Student: The target is an anti-sigma factor antagonist from Pseudonocardiaceae.

Target sequence: MSTQDPITGGGTTQPSKLLTVDVQPHPRGIPLMRVLGDVDLATAPVFQRAVQEQVAQRKRFVVDMDGVDFLSSAGLAVLVDLRQQMEDQSLKWAVVAARQTVTRPLEITGLLTVLPIFDTVPAALDAVTG

Starting minibinder: GLNQYETFKELFERIEKNFEDPDDYVEYLKDNADDLVEFFKKEYKHHSGFDDDKKAEFEKLASKLKKLAKSDDEDDRKEFLRARRNLIKLFAQ

A model of the two together, with the target as the first chain:
């Protein structure tokens, strides 16, 4: 439940990629959330729930989205909400995004200059620990 | 949850709040209008939600949006925003 929503072939629904969300502690005590698959209208609630669980920890963390194959408006909305929540808590956070599947939606909608985007995990971790 | 139309509407409103002047965000979207149309197109293709009539209306509105984006006229700025709203309303139908 918390890490993916499998797609079944038992009905008229079209197949989509599963979303997996996995959170691993980093040696410096900074959680690293890895998001894999499609973030779309059907899977965004899984992403939202995982993000909210991390926000509830009241700790800085990194969201690695370089495994995302499609990022819809629903997924962008999760990131915008997260930005506001982390700012409200005065907590540093970062997003890892180097692939155009993520950077293009962010650029087109104007979020590249609003979100703390880094193209590698080490750069994101450095930004959050600084 | 929100339907797709409401999601788009809320998303743009929230991003706009991060700009000191809301008109700066409108100009950003105008400067990226061709890519914005492609973003909407990828969204409907991913969800398989548009029949031929909606696709035709999408193309009509997309052409209008791109044309209005190139204008400095204040009335055309308002029409640009209306065209964007009408595009996202296609996702509600």
């Amino acid at each position: 439940m918390s890490t993916q929503d499998p797609i079944t072939g038992g009905g008229t629904t079209q197949p989509s990629k599963l979303l997996t969300v996995d959170v691993q502690p980093h040696p410096r005590g900074i959680p690293l959330m890895r998001v894999l698959g499609d973030v779309d209208l059907a899977t965004a609630p899984v992403f939202q729930r995982a993000v909210q669980e991390q926000v509830a920890q009241r700790k800085r963390f990194v969201v690695d989205m370089d495994g995302v194959d499609f990022l819809s408006s629903a997924g962008l909305a999760v990131l915008v909400d997260l930005r506001q929540q982390m700012e409200d808590q005065s907590l540093k956070w970062a997003v890892v995004a180097a692939r155009q599947t993520v950077t293009r939606p962010l650029e087109i909608t104007g979020l590249l200059t609003v979100l703390p985007i880094f193209d590698t995990v080490p750069a994101a971790l450095d930004a959050v620990t600084g | 949850g929100l339907n797709q139309y409401e999601t788009f509407k809320e998303l743009f409103e929230r991003i706009e709040k991060n700009f000191e002047d809301p008109d700066d965000y409108v100009e950003y979207l105008k400067d990226n209008a061709d890519d914005l149309v492609e973003f909407f197109k990828k969204e409907y293709k991913h969800h398989s939600g548009f029949d031929d009539d909606k696709k035709a209306e999408f193309e009509k509105l997309a052409s209008k949006l791109k044309k209005l984006a190139k204008s400095d006229d204040e009335d055309d700025r308002k029409e640009f925003l209306r065209a964007r709203r009408n595009l996202i309303k296609l996702f509600a139908q």

Every structure and binding outcome here is predicted by computation, not measured.

Is there any binding benefit from Q4→L + N18→L + R82→K? Binder Q4 rests against target L41, N18 hydrogen-bonds to target R83 and touches V114, and R82 has no lasting contact.

Tutor: Yes, a predicted benefit, and this becomes the parent sequence. L4 still meets target L41, K82 stays uninvolved, and L18 trades the hydrogen bond for packing against target R83 and V114. Leucine plausibly suits valine and arginine's hydrocarbon stem, though the changes share the credit.

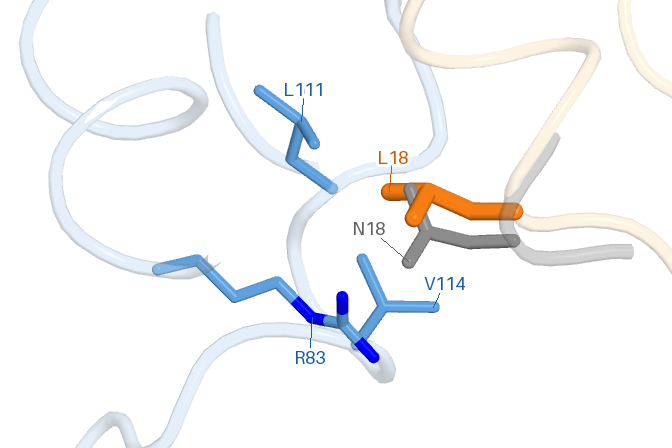
N18→L beside target R83, L111 and V114, with the old side chain gray, the new one orange and target residues blue. These views use one predicted model apiece and draw its polar contacts as dashes; the text follows the consensus of the predictions, so the two can differ.

Student: What is the net effect of L11→Q + Y25→H + F39→W? L11 touches target S73 and L76, Y25 hydrogen-bonds to the target's T109 backbone, and F39 lies against its P105, I108 and T109.

Tutor: A large net loss in predicted binding. H25 keeps the hydrogen bond and W39 reaches additional residues, but Q11 leaves target L76 for A77. Losing that hydrophobic pairing may be costly, or tryptophan may be too bulky.

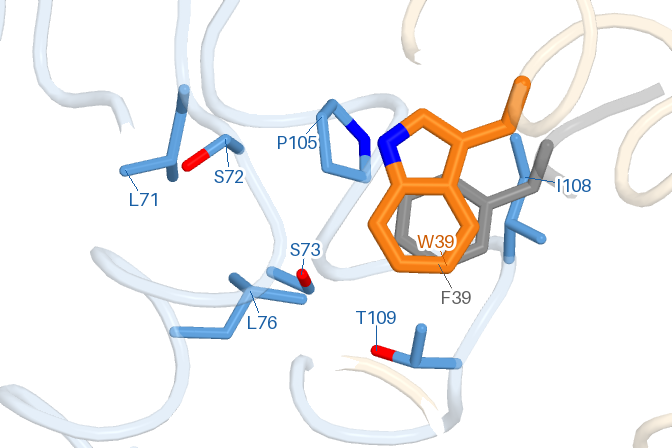
F39→W among target S72, S73, L76, P105, I108 and T109.

Student: Does the L18→K + F19→K + N32→M variant lose affinity? L18 sits against target R83 and V114, while F19 and N32 only graze target G110 and I108, respectively.

Tutor: Yes, predicted affinity falls sharply. The binder shifts, and none of the new residues holds a contact. The lysines probably suit this largely nonpolar edge poorly, and target R83 could repel K18.

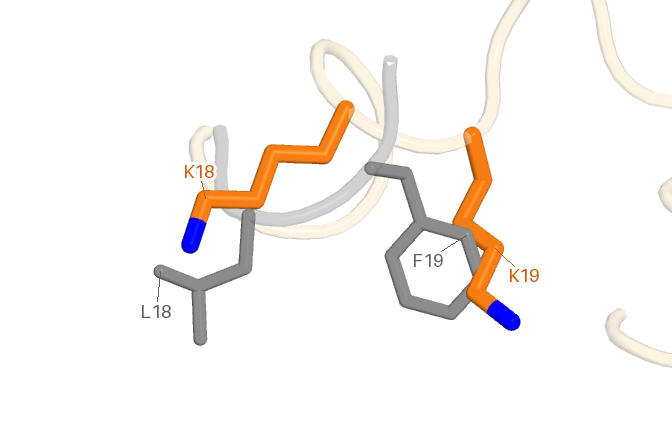
L18→K + F19→K, with the old binder overlaid on the new pose and no target residue near enough to draw.

Student: Any benefit from N3→T + Y28→H? N3 brushes target L41, and Y28 hydrogen-bonds to the target's E107 backbone and covers its G110.

Tutor: No predicted benefit, no harm, so the parent stays. T3 has no stable contact, while H28 hydrogen-bonds to the backbone of target E107, I108 and G110. Histidine seems able to fill tyrosine's role as a ring with a donor.

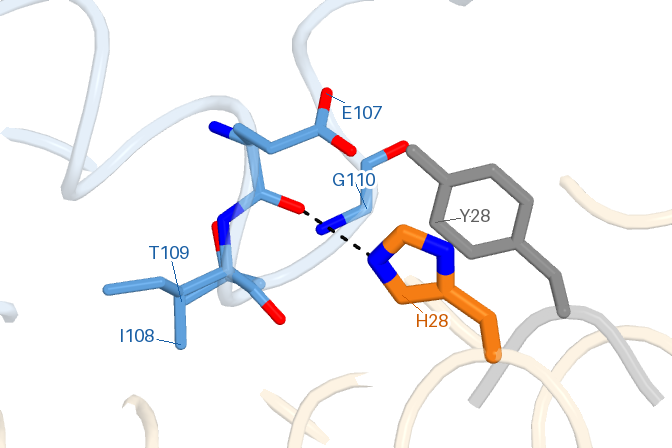
Y28→H beside target E107, I108, T109 and G110.

Student: What is the net effect of L4→M + R14→Q? L4 touches target L41, and R14 lies over target V80 and forms a salt bridge with D81.

Tutor: No net effect is predicted, and neither change is kept. M4 still meets target L41, and Q14 stays on V80 without the salt bridge. That charge pair appears dispensable here.

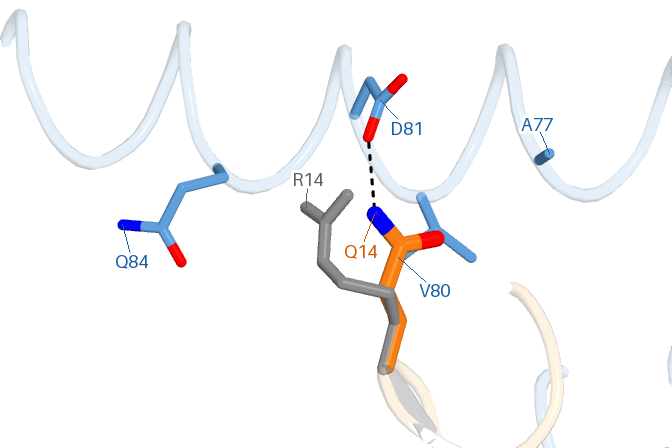
R14→Q near target A77, V80, D81 and Q84.

Student: Does L18→Q + K42→I lose affinity? L18 contacts target R83 and V114, and K42 just reaches target F70.

Tutor: Yes, predicted affinity is lost. Q18 hydrogen-bonds to target R83 and touches V80 and V114, while I42 remains marginal. An amide at 18 resembles the starting asparagine, suggesting that hydrophobic packing is worth more here than the hydrogen bond.

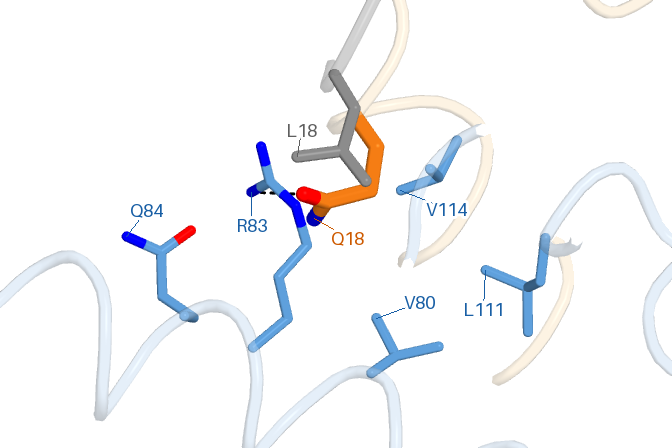
L18→Q among target V80, R83, Q84, L111 and V114.

Student: Any benefit from L18→A + Y28→F + L29→F? L18 meets target R83 and V114, Y28 bonds to the target's E107 backbone and touches G110, and L29 skims target I108.

Tutor: None. It's a large predicted liability. A18 hardly reaches its partners, and although both phenylalanines contact target T109, the hydrogen bonds from binder positions 28 and 25 disappear. Reduced packing at 18 and the lost backbone bonds could both contribute.

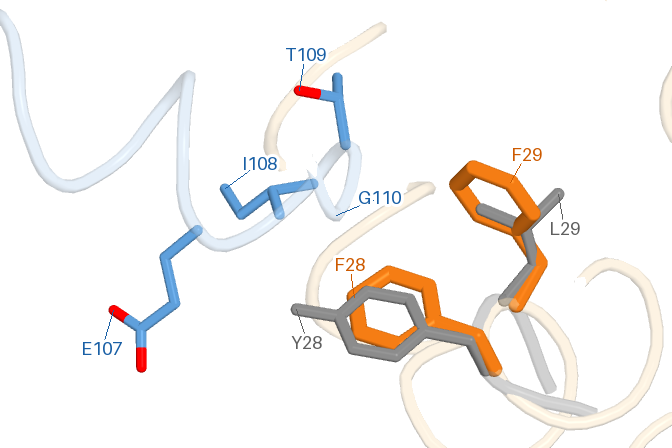
Y28→F + L29→F beside target E107, I108, T109 and G110.

Student: What is the net effect of L2→I + I15→Y? L2 grazes target L41, and I15 nestles against target T109 and L111.

Tutor: A large net loss in modelled binding. I2 has no lasting contact, and Y15 sits on target G110 instead. Binder L18 loses target R83, and binder Y25 loses its backbone bond. Tyrosine is probably too large for isoleucine's place and disturbs its neighbors.

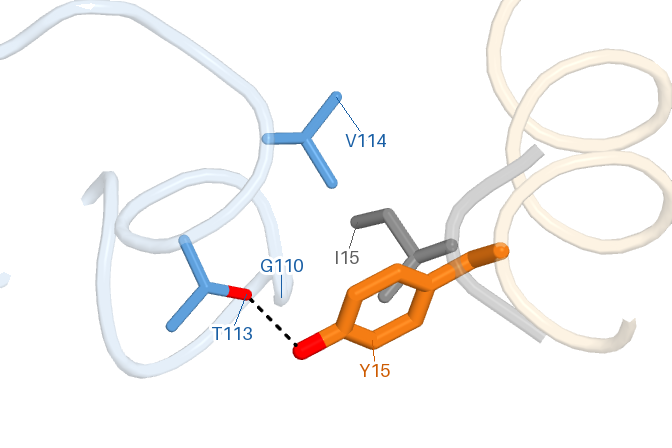
I15→Y near target G110, T113 and V114, with the old binder overlaid on the new pose.

Student: Does F8→Q + L11→Y + D35→W lose affinity? F8 touches target S73, L11 meets target S73 and L76, and D35 pairs with target R104 and lies against I108.

Tutor: Yes, predicted affinity drops steeply. The complex has no reliable modelled arrangement, so the new contacts are unknown. Crowding at 11 and removal of the charge at 35 are possible causes.

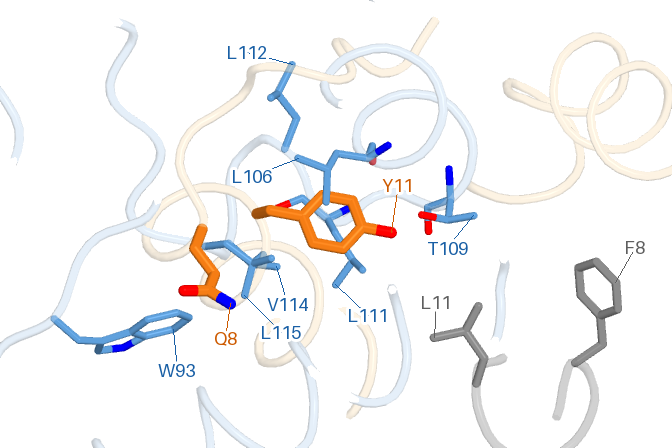
L11→Y + F8→Q, with the variant overlaid on the earlier pose, near target L106, T109, L111 and V114.

Student: Any benefit from L4→F + L11→Q? L4 contacts target L41, and L11 contacts target S73 and L76.

Tutor: None. It's predicted to be a serious liability. The binder moves, with F4 settling among target A44, P45, Q48, A74 and V78, and Q11 ending up on V80. Both variants containing Q11 fare badly, which suggests that leucine helps seat the binder's first helix.

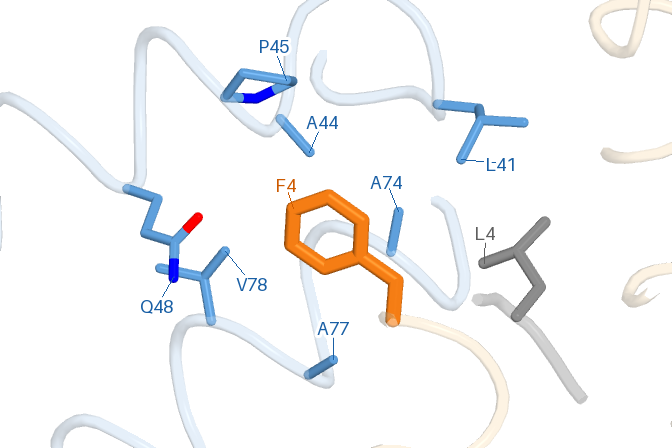
L4→F near target A44, P45, Q48, A74 and V78, with the old binder overlaid on the new pose.

Student: What is the net effect of F39→L + H46→Y? F39 rests on target P105, I108 and T109, and H46 hydrogen-bonds to target D40 and touches F70.

Tutor: No net effect on predicted binding, so the parent stands. L39 keeps target P105 and I108, while Y46 hydrogen-bonds to target D38 and D40 and still meets F70. Either both are tolerated, or a gain at 46 offsets thinner packing at 39.

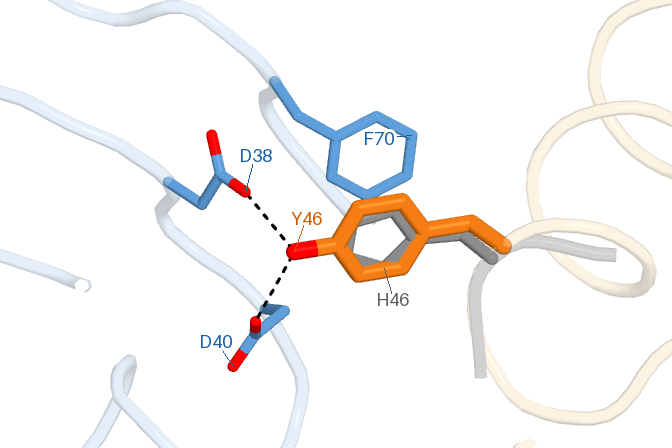
H46→Y beside target D38, D40 and F70.

Student: Does R14→Y + E43→R + H47→R lose affinity? R14 contacts target V80 and D81. E43 touches target S72 and hydrogen-bonds to the side chain and backbone of S73. H47 meets target D40 and bonds to the L41 backbone.

Tutor: Yes, the predicted loss is large, and no trustworthy pose emerges. Since position 14 tolerates glutamine, I suspect the arginines, particularly as R43 cannot accept hydrogen bonds like glutamate. A bulky Y14 could also contribute.

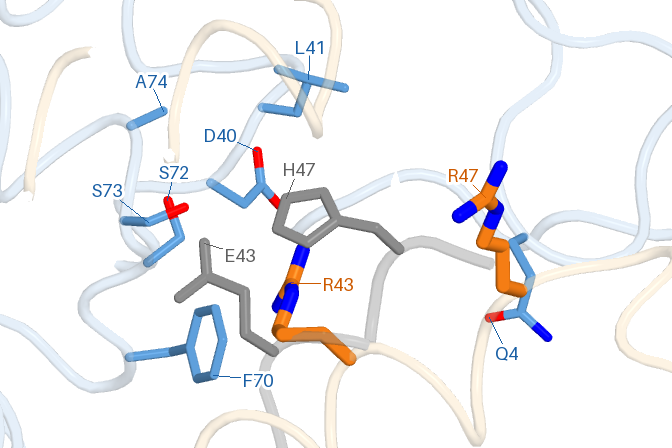
E43→R + H47→R near target D40, L41, F70, S72 and S73.

Student: Any benefit from L36→V + F39→N? L36 touches target I108, and F39 covers target P105, I108 and T109.

Tutor: None. It's a major liability in the prediction. V36 retains target I108, which is also all that N39 reaches. A small polar residue at 39 probably leaves this hydrophobic patch poorly covered, and the shorter valine may add to that.

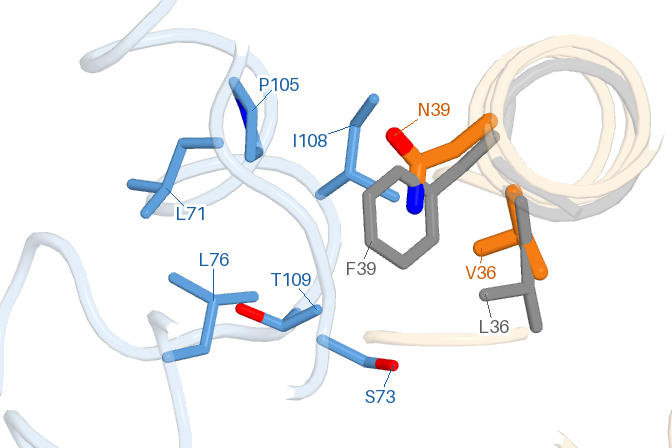
F39→N + L36→V near target L76, P105, I108 and T109.

Student: What is the net effect of I15→V + F39→Y? I15 meets target T109 and L111, and F39 meets target P105, I108 and T109.

Tutor: No net effect is expected, and the parent is retained. V15 keeps target L111. Y39 keeps target P105 and I108 and hydrogen-bonds to the backbone of L71 and S73. Both preserve hydrophobic packing, and the added bonds may simply offset lost contact with target T109.

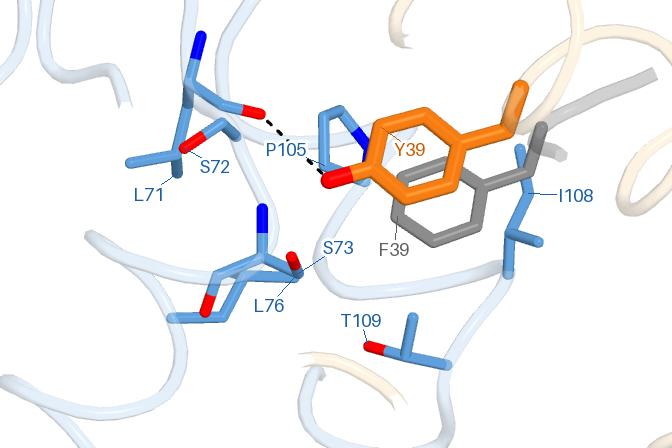
F39→Y among target L71, S73, P105, I108 and T109.

Student: Does F8→L + G49→D lose affinity? F8 touches target S73, and G49 has no regular partner.

Tutor: No, it gains predicted affinity and becomes the parent sequence. L8 stays on target S73, and D49 only brushes target G11. Binder F12 now reaches target T109 and F39 reaches L76, while binder L4 leaves target L41. The smaller leucine may let the helices settle better, but an effect of D49 cannot be excluded.

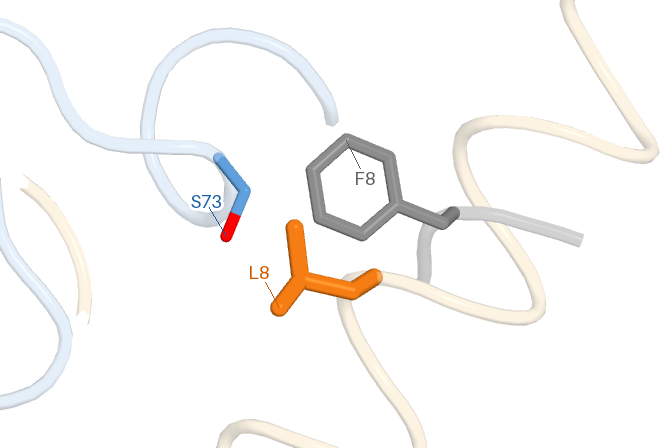
F8→L beside target S73.

Student: Any benefit from Y28→H + F39→L + H46→Y? Y28 bonds to the target's E107 backbone and touches G110. F39 now spans target S73, L76, P105, I108 and T109. H46 bonds to target D40 and touches F70.

Tutor: None. It's a predicted liability. H28 still bonds to the target backbone, but L39 keeps only target I108, and Y46 only F70. Each change appeared in a neutral variant of the previous parent, so tolerance seems to depend on the surrounding sequence, or small costs add up.

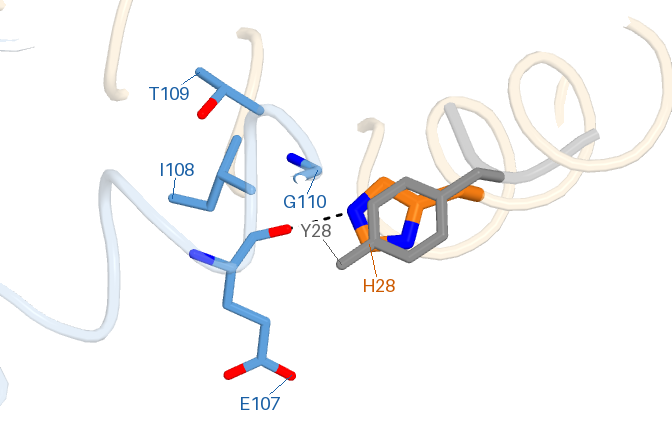
Y28→H next to target E107, I108, T109 and G110.

Student: What is the net effect of L2→W + L11→W + D35→L? L2 skims target L41, L11 meets target S73 and L76, and D35 contacts target I108 and forms a salt bridge with R104.

Tutor: A large net loss in computed binding. W2 spreads over the target's surface from L41 to V78, W11 reaches target L76, T109 and L111, and L35 keeps only I108. Binder F12 and I15 lose target T109. The new contacts apparently cannot repay crowding at the center and the missing salt bridge.

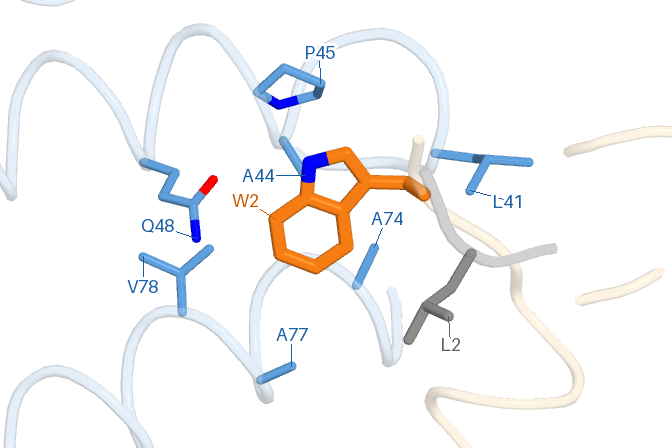
L2→W among target L41, A44, P45, Q48, A74 and V78.

Student: Does L8→T + D35→F + E43→S lose affinity? L8 touches target S73, D35 pairs with target R104 and touches I108, and E43 meets target S72 and hydrogen-bonds to S73.

Tutor: Yes, predicted affinity is lost. T8 hydrogen-bonds to target S73, and F35 lies against target R104 and I108, but S43 merely grazes F70. Losing the salt bridge and glutamate's hydrogen bonds probably outweighs those additions.

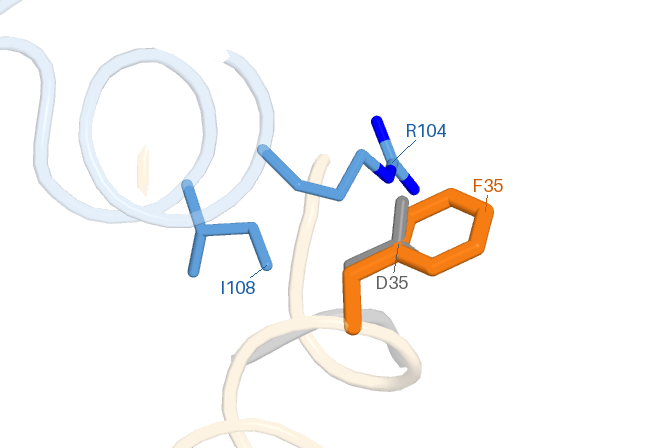
D35→F beside target R104 and I108.

Student: Which design comes out best overall?

Tutor: The current parent, carrying Q4→L + F8→L + N18→L + G49→D + R82→K. It is predicted to bind better than the start, with a confidently modelled interface.

Final sequence: GLNLYETLKELFERIEKLFEDPDDYVEYLKDNADDLVEFFKKEYKHHSDFDDDKKAEFEKLASKLKKLAKSDDEDDRKEFLKARRNLIKLFAQ

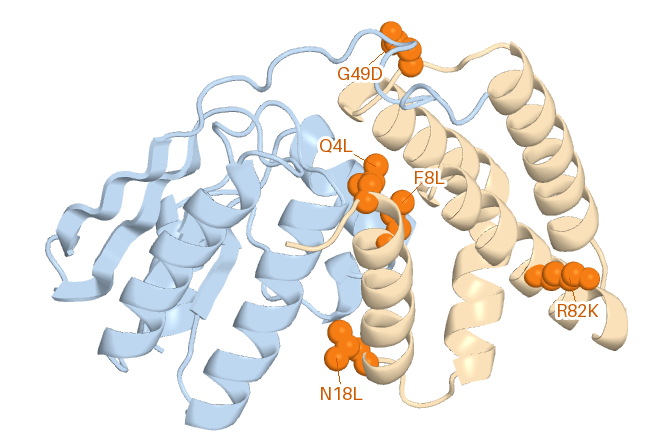
The whole final complex, with the target pale blue, the binder pale orange and side chains that differ from the start as orange spheres.

Student: What does this target want from a binder?

Tutor: The predictions favor moderately sized hydrophobic residues along the binder's first helix: leucine at 8 and 11 against target S73 and L76, isoleucine or valine at 15 against target L111, and leucine at 18 against target R83 and V114. On the second helix, they favor L36 against target I108, with phenylalanine or perhaps tyrosine at 39 covering the neighboring hydrophobic patch.

Around that core, they favor donor-bearing rings at 25 and 28 for the target backbone at T109 and E107, aspartate at 35 for target R104, and glutamate at 43 for target S73. Histidines at 46 and 47 cover target D40, F70 and L41. Position 14 can apparently spare its salt bridge.

The predictions argue against large aromatics at 11 or 15, polar residues at 11 or 18, a small polar residue at 39, and removing the acids at 35 or 43. These preferences are inferred from changes made in groups, where extra contacts often fail to improve predicted binding and individually plausible substitutions can cost something together.